# Side-chain replacements in an antibody Fv against a RelE/StbE family toxin

The starting design was an antibody Fv for which the modelling found no reliable placement on its target, a type II toxin-antitoxin mRNA interferase toxin of the RelE/StbE family from the Patescibacteria group. All structures and binding effects described here were computed, not measured in a laboratory.

Target sequence (possibly one domain of the protein): MIVTTTRKFDKKFRKQSIQIKTAFKNRVEIFLKNSDDPILKIHRLSGKLRDLWSFNVTGDVRVVFDRSRREIAIFVDIGTHSELYS

Starting design: VH: QITLKESGPTLVKPTQTLTLTCTVSGFSLTDYAVNWIRQPPGKALEWLGVISWFDITLYNAAFMSRLTITKDNSKNQVVLTMNNMDPVDTATYYCARESTIGDSTPFDYWGQGTLVTVSS VL: DIQMTQSPSSLSASVGDRVTITCKASQDIGNDLAWYQQKPGKAPKLLIYDATNRYTGVPDRFSGSGYGTDFTFTISSLQPEDIATYFCQQLYVYPLTFGQGTKLEIK

Computed backbone of the complex, before any changes:
Amino acid sequence: MIVTTTRKFDKKFRKQSIQIKTAFKNRVEIFLKNSDDPILKIHRLSGKLRDLWSFNVTGDVRVVFDRSRREIAIFVDIGTHSELYS
Amino acid sequence: QITLKESGPTLVKPTQTLTLTCTVSGFSLTDYAVNWIRQPPGKALEWLGVISWFDITLYNAAFMSRLTITKDNSKNQVVLTMNNMDPVDTATYYCARESTIGDSTPFDYWGQGTLVTVSS
Amino acid sequence: DIQMTQSPSSLSASVGDRVTITCKASQDIGNDLAWYQQKPGKAPKLLIYDATNRYTGVPDRFSGSGYGTDFTFTISSLQPEDIATYFCQQLYVYPLTFGQGTKLEIK
Repeated sequence: MIVTTTRKFDKKFRKQSIQIKTAFKNRVEIFLKNSDDPILKIHRLSGKLRDLWSFNVTGDVRVVFDRSRREIAIFVDIGTHSELYS
Repeated sequence: QITLKESGPTLVKPTQTLTLTCTVSGFSLTDYAVNWIRQPPGKALEWLGVISWFDITLYNAAFMSRLTITKDNSKNQVVLTMNNMDPVDTATYYCARESTIGDSTPFDYWGQGTLVTVSS
Repeated sequence: DIQMTQSPSSLSASVGDRVTITCKASQDIGNDLAWYQQKPGKAPKLLIYDATNRYTGVPDRFSGSGYGTDFTFTISSLQPEDIATYFCQQLYVYPLTFGQGTKLEIK
């Protein structure tokens, strides 16, 4: 599994607190070992985002990612539920 | 006080593996991403890839099959490995730090560069 | 991939002249554009970020403008030490890409 990011993701991630950055690092390590781990709460999104997926960083903060290619996950967005879906 | 310096061989034979080390000072690799860029003689700059604050790597698709970027935060080193070198890979190789100014994160500090010649 | 096209490819001007260099992106990049100066045998130096902002220590004669696809870099009064190649970089999407450069010479 290869993880890549977009510039949009990188810009938003840089602005996150140290607590969120630390939680993200933990979740990415889990994601790389087993992307089906229940702690991630991975699910497919709906509506305009229907071809994308999310996993939880914290109770409220999510990463939105693209899994359309085998062996590659592209992280496209990060934020709270309200920031991502409004 | 902020510096980056590329080190490694300046002459490589075709098919050999290039290994370059970027040694940084004045900032932490846990806080800043480092990019690798090359410039063939008389040509435009080419972005090779980046390693981020949490060891996430991204490569230019043109080089992805033969390119590896790693780092050691405790040694302040970022390492570029490029397999199967060819004479067209002759270039000056730079490492550069992503800035935290503005929204676009341009490259505010560059190493001096190292010329790598690939020839028999 | 986003192609960055600079105009002109080379330019010769006199000290004191106003110099204008353009950079065109093959798609909308907002203001995610930087300008660099590169002297022969040297690493690039950052001059302009976010299309319009001067980097720390950059003289007032250097300026940038534009948004979207069309960008302009200006030297208001050319100085002898400004002999260099100038290039733009888009920072909107990976892979990051550079213009081919504009070589500036003094008459």

Residues are numbered sequentially along each chain, rather than by an antibody scheme.

## The CDRs around target Arg7 and Arg14

The first variant combined phenylalanine in place of heavy-chain Trp53, glutamate in place of heavy-chain Thr105 and aspartate in place of light-chain Val93. It was predicted to bind better and became the parent sequence.

The Fv now had a defined position. In CDR-H2, Phe53 lay against target Phe13 and Arg14. In CDR-H3, Glu105 formed a salt bridge with target Arg14 and hydrogen-bonded through its backbone to target Arg7, while Asp93 in CDR-L3 bonded to the backbone of Arg7. Acidic side chains plausibly suited this basic helix, though no single replacement could be credited.

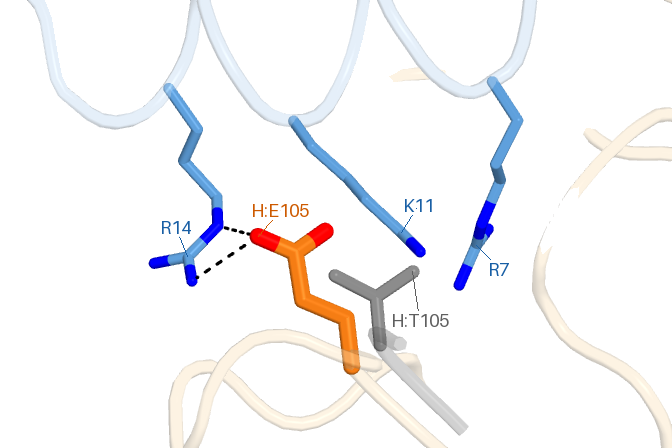
Glutamate (orange) in place of heavy-chain Thr105 (gray), with target Arg7, Lys11 and Arg14 in blue. Here and below, any dashes link polar atoms that lie close in one sampled model; the text counts only contacts that most of the models share.

With serine in place of heavy-chain Ala33, in CDR-H1, computed binding went up sharply. Alanine had made no consistent contact, and serine only grazed target Arg14, while heavy-chain Leu58 gained contact with target Thr4. These small changes did not explain so large an effect. Ser33 was carried forward in the parent sequence.

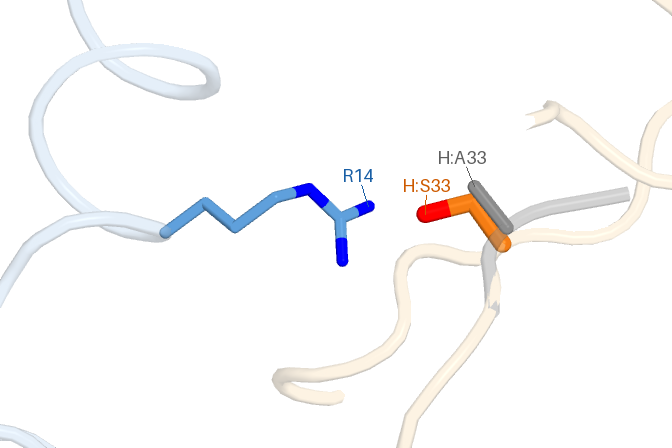
Serine in place of heavy-chain Ala33, with target Arg14.

## CDR-H2 and CDR-H3

The next variant had histidine in place of heavy-chain Phe54 and tyrosine in place of both heavy-chain Thr57 and Thr100. It was expected to be a much weaker binder than the parent sequence.

Phe54 had nestled among target Thr5, Phe9, Asp10, Phe13 and Phe24, whereas histidine reached only Phe13. Tyr57 lost a marginal contact with target Val3, and Tyr100 stayed against target Arg14. Some contacts formed elsewhere, but others broke, including a salt bridge from heavy-chain Asp55 to target Lys25. A smaller, polar ring probably suited the aromatic patch poorly, although that replacement was never tested alone.

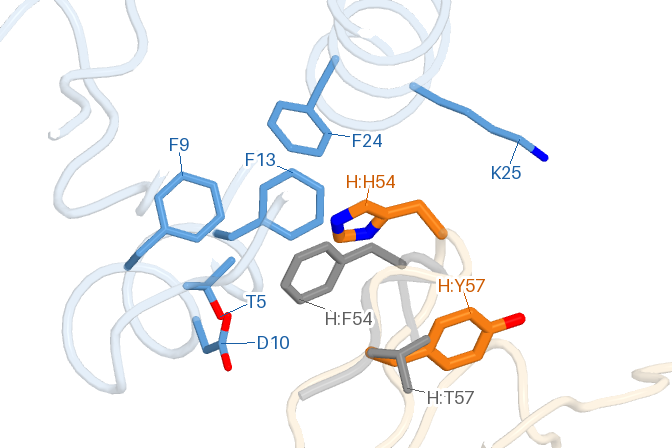
Histidine and tyrosine in place of heavy-chain Phe54 and Thr57, with target residues including Phe9, Phe13 and Phe24.

Tryptophan in place of heavy-chain Glu105 was predicted to be deleterious. It kept the backbone hydrogen bond to target Arg7 and spread over target Asp10, Lys11 and Arg14, but gave up the salt bridge. The added surface apparently did not make up for the missing charge.

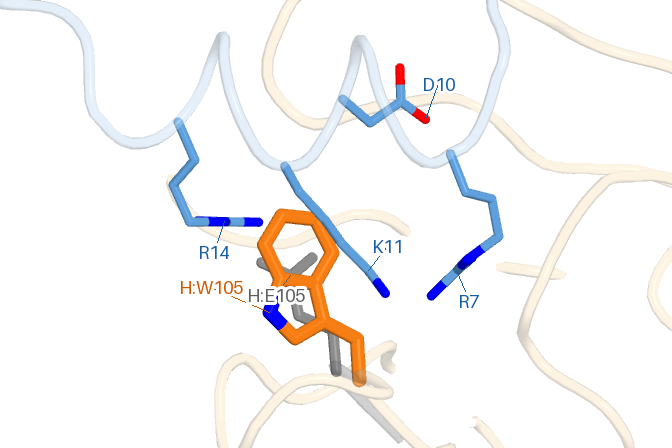
Tryptophan in place of heavy-chain Glu105, with target Arg7, Asp10, Lys11 and Arg14.

## CDR-L3 beside the target backbone

Proline in place of light-chain Asp93 sent computed binding far down. Aspartate had hydrogen-bonded to the backbone of target Arg7, and the variant could not be placed reliably. Proline's side chain cannot make that bond, and its rigid ring may also have distorted the loop.

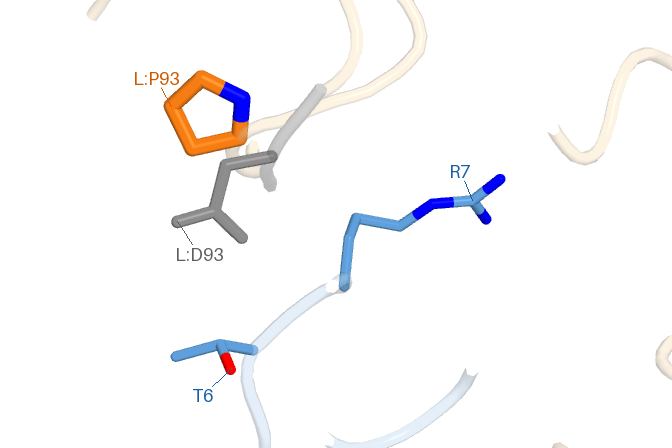
Proline in place of light-chain Asp93, overlaid on the parent's pose with target Thr6 and Arg7.

A variant with threonine in place of light-chain Asp93 was predicted to bind more weakly. Threonine merely brushed target Arg7, without the hydrogen bond, and light-chain Tyr94 lost contact with target Thr5. Aspartate may have helped position this loop, and it stayed in the parent sequence.

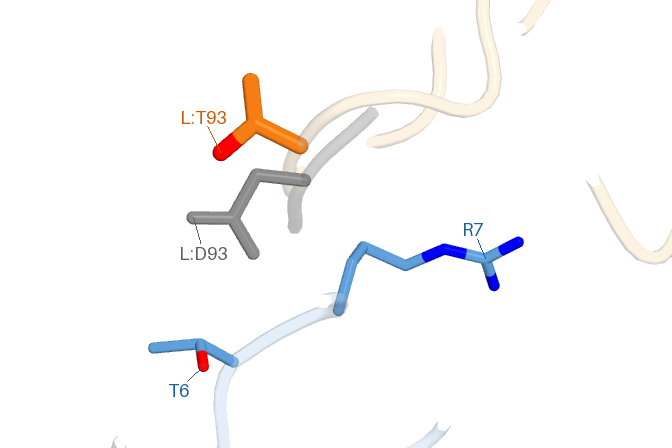
Threonine in place of light-chain Asp93, with target Thr6 and Arg7.

## Both chains along the target helix

Glutamate in place of heavy-chain Phe53 was predicted to bind far worse. The ring's packing against target Phe13 and Arg14 gave way to a salt bridge with Arg14. Heavy-chain Ser33 and Glu98 also gained bonds to that arginine, but heavy-chain Asp31 lost its own, and heavy-chain Phe54 came away from target Phe9 and Asp10. This position seemed to need nonpolar packing more than charge pairing.

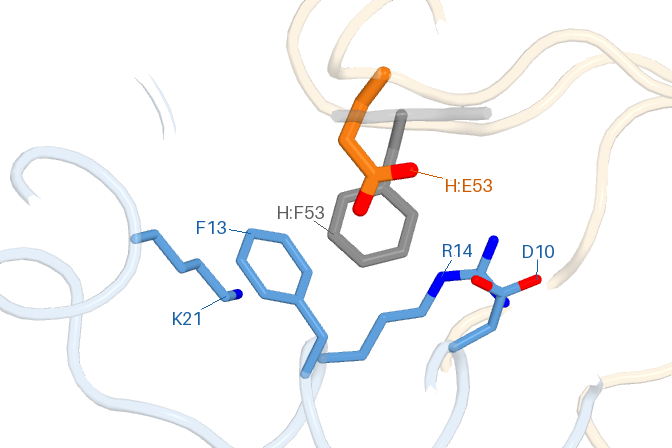
Glutamate in place of heavy-chain Phe53, with target Asp10, Phe13, Arg14 and Lys21.

Asparagine in place of both heavy-chain Phe53 and light-chain Tyr94, together with tryptophan in place of light-chain Leu96, was predicted to be strongly deleterious. No dependable pose emerged. In the parent sequence, Tyr94 had lain along target Thr5, Thr6 and Arg7 and hydrogen-bonded to target Asp10, while Leu96 rested against Arg7. Removing either aromatic ring or crowding the arginine could have been responsible.

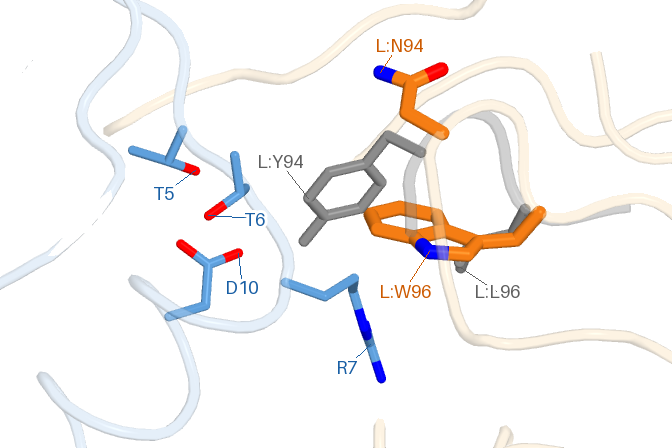
Asparagine and tryptophan in place of light-chain Tyr94 and Leu96, overlaid on the parent's pose with target Thr5, Thr6, Arg7 and Asp10.

Valine in place of heavy-chain Thr100 was predicted to be neutral. The similarly shaped valine leaned on target Arg14 as threonine had, although heavy-chain Glu105 lost its packing there. The hydroxyl appeared dispensable, but the parent sequence kept threonine.

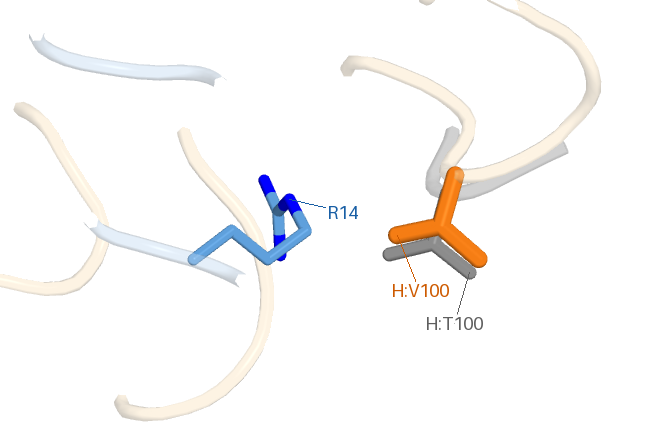
Valine in place of heavy-chain Thr100, with target Arg14.

With tyrosine in place of heavy-chain Ser104, computed binding went down steeply. Serine had bonded to target Arg7 through its backbone, and the variant had no trustworthy placement. Even a backbone contact can depend on side-chain size, and the bulky ring may have disrupted CDR-H3.

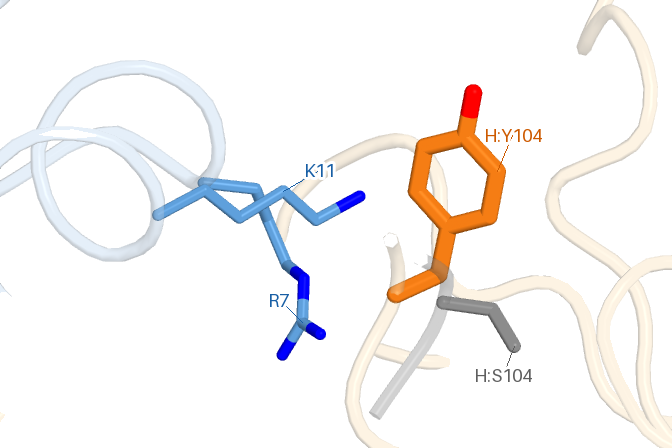
Tyrosine in place of heavy-chain Ser104, with target Arg7 and Lys11.

A light-chain variant carried asparagine in place of Asp32 and isoleucine in place of both Leu91 and Tyr94. It was expected to be a far weaker binder, and its position on the target was uncertain. Asp32, in CDR-L1, had formed a salt bridge with target Lys11, and the Leu91 backbone had bonded to target Arg7. Their contributions could not be separated from that of the tyrosine.

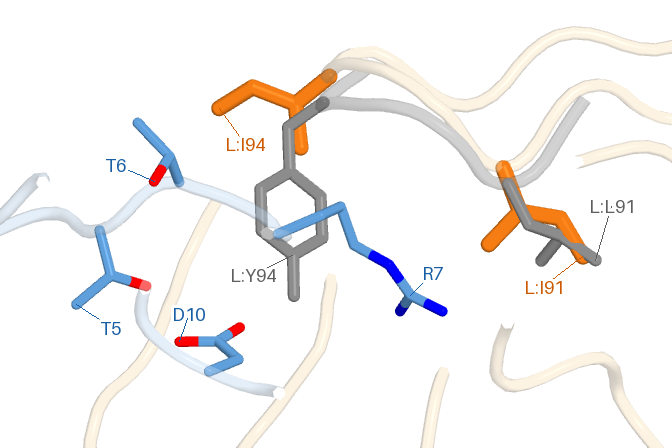
Isoleucine in place of light-chain Leu91 and Tyr94, overlaid on the parent's pose with target Thr5, Thr6, Arg7 and Asp10.

Another variant had asparagine in place of heavy-chain Ile56, serine in place of heavy-chain Asp103 and phenylalanine in place of light-chain Tyr94. It was predicted to bind much more weakly and lacked a convincing pose. Ile56 had touched target Val3, and the Asp103 backbone had bonded to target Lys11. Phenylalanine lacks a hydroxyl to offer target Asp10, but that was only one possible cause.

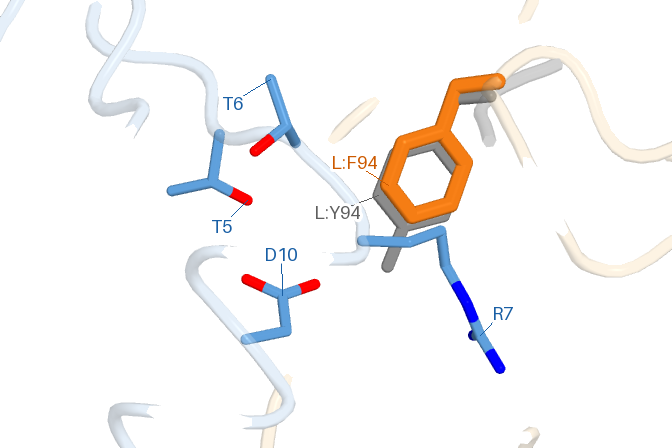
Phenylalanine in place of light-chain Tyr94, overlaid on the parent's pose with target Thr5, Thr6, Arg7 and Asp10.

## CDR-L3 and the target's N-terminal strand

Histidine in place of light-chain Tyr92 left computed binding about the same and was not retained. Either ring only skimmed target Arg7, suggesting a peripheral position.

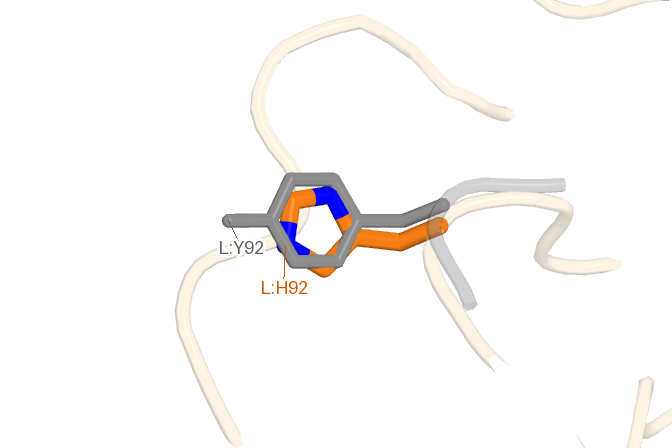
Histidine in place of light-chain Tyr92, with no target residue close enough to draw.

Threonine in place of heavy-chain Leu58, in CDR-H2, was predicted to bind more tightly. Leucine had rested against target Thr4 and Thr5, whereas threonine hydrogen-bonded to Thr4 and the backbone of Thr5. Heavy-chain Ile56 also gained contact with both and with target Phe24. A short polar side chain probably matched this strand better. Light-chain Asp93 lost its bond to target Arg7, so that bond was evidently not essential here. This variant became the parent sequence.

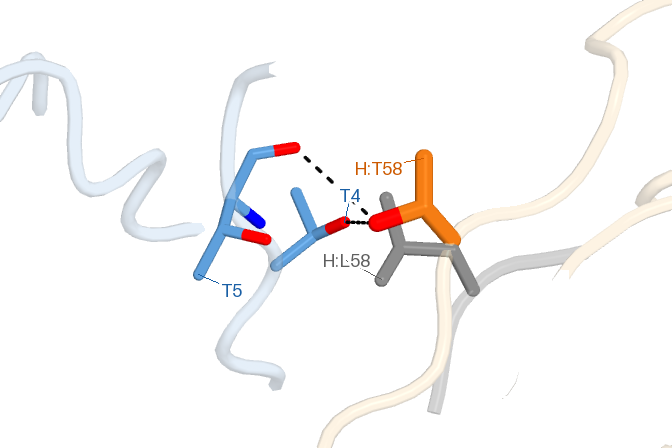
Threonine in place of heavy-chain Leu58, with target Thr4 and Thr5.

Leucine in place of light-chain Tyr92 was predicted to be neutral against the new parent sequence, which kept tyrosine. Contact with target Arg7 remained glancing, so an aromatic ring seemed unnecessary.

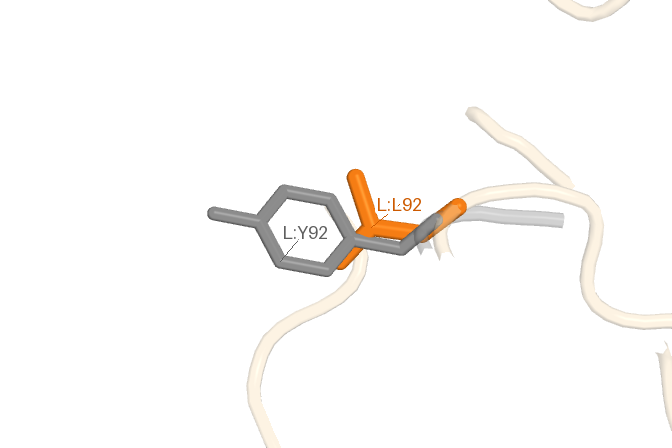
Leucine in place of light-chain Tyr92, with no target residue near enough to show.

Isoleucine in place of light-chain Tyr94, this time alone, was predicted to bind far worse. Tyrosine's packing against target Thr6 and Arg7 and its hydrogen bond to target Asp10 gave way to faint contacts with Thr5 and Arg7. Backbone bonds from heavy-chain Thr57 to target Thr4 and from light-chain Leu91 to target Lys11 also disappeared, suggesting that the tyrosine helped seat both chains.

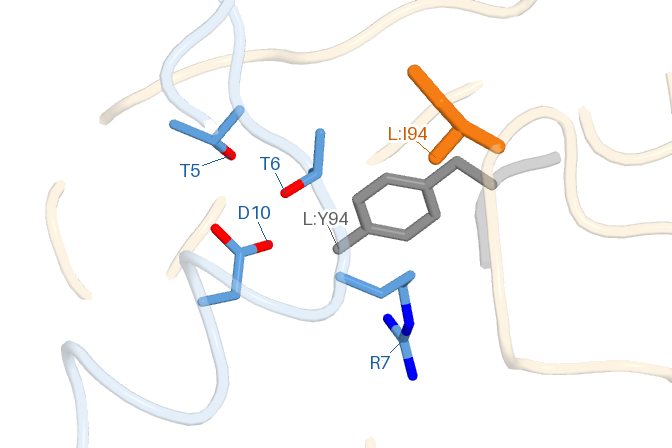
Isoleucine in place of light-chain Tyr94, with target Thr5, Thr6, Arg7 and Asp10.

## Heavy-chain residues around target Arg14

A heavy-chain variant combined glycine in place of Phe53, methionine in place of Thr100 and aspartate in place of Glu105. Computed binding went down greatly. Glycine lost the ring's contacts with target Phe13, Arg14 and Lys21, and methionine scarcely reached Arg14, while aspartate preserved the salt bridge and backbone bond. Heavy-chain Phe54 traded target Thr5, Phe9 and Asp10 for Lys21. Lost aromatic packing was a plausible cause, though it was not isolated.

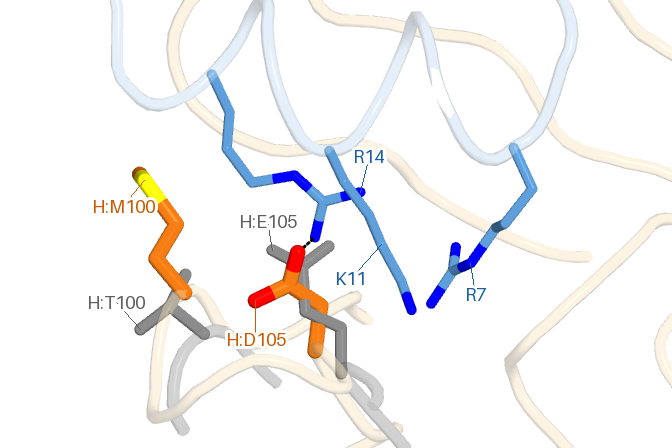
Aspartate and methionine in place of heavy-chain Glu105 and Thr100, with target Arg7, Lys11 and Arg14.

## The whole interface

The best design carried heavy-chain Ser33, Phe53, Thr58 and Glu105 with light-chain Asp93. It was predicted to bind far better than the starting design, and its interface was modelled with confidence.

Final design: VH: QITLKESGPTLVKPTQTLTLTCTVSGFSLTDYSVNWIRQPPGKALEWLGVISFFDITTYNAAFMSRLTITKDNSKNQVVLTMNNMDPVDTATYYCARESTIGDSEPFDYWGQGTLVTVSS VL: DIQMTQSPSSLSASVGDRVTITCKASQDIGNDLAWYQQKPGKAPKLLIYDATNRYTGVPDRFSGSGYGTDFTFTISSLQPEDIATYFCQQLYDYPLTFGQGTKLEIK

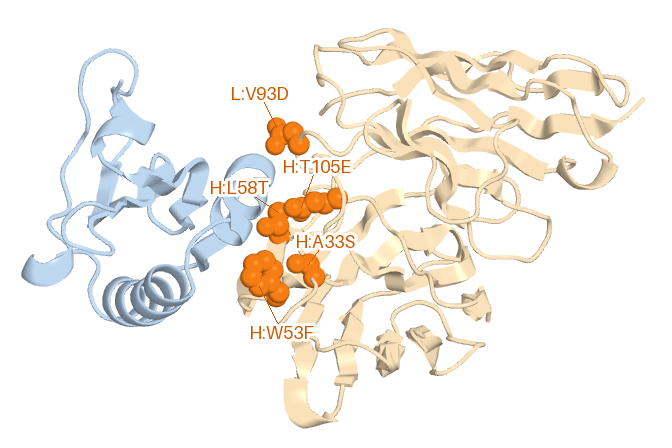
The final complex, with the target in pale blue, the binder in pale orange and side chains that differ from the start as orange spheres.

The predictions favored phenylalanines at heavy-chain positions 53 and 54 against the patch around target Phe13, and tyrosine at light-chain position 94 beside target Arg7 and Asp10. Along the target strand, they favored a small hydrogen-bonding residue at heavy-chain position 58, near the nonpolar heavy-chain Ile56. Serine was preferred to alanine at heavy-chain position 33, for unclear reasons.

The basic helix was met by acids: heavy-chain Glu98 paired with target Arg7, light-chain Asp32 with target Lys11, and heavy-chain Glu105 with target Arg14. Only the last was tested alone. Light-chain position 92 tolerated change, and heavy-chain position 100 accepted valine. The predictions argued against trading the central aromatic rings for charged or smaller side chains, putting bulky rings at heavy-chain positions 104 or 105, and using proline or threonine in place of light-chain Asp93.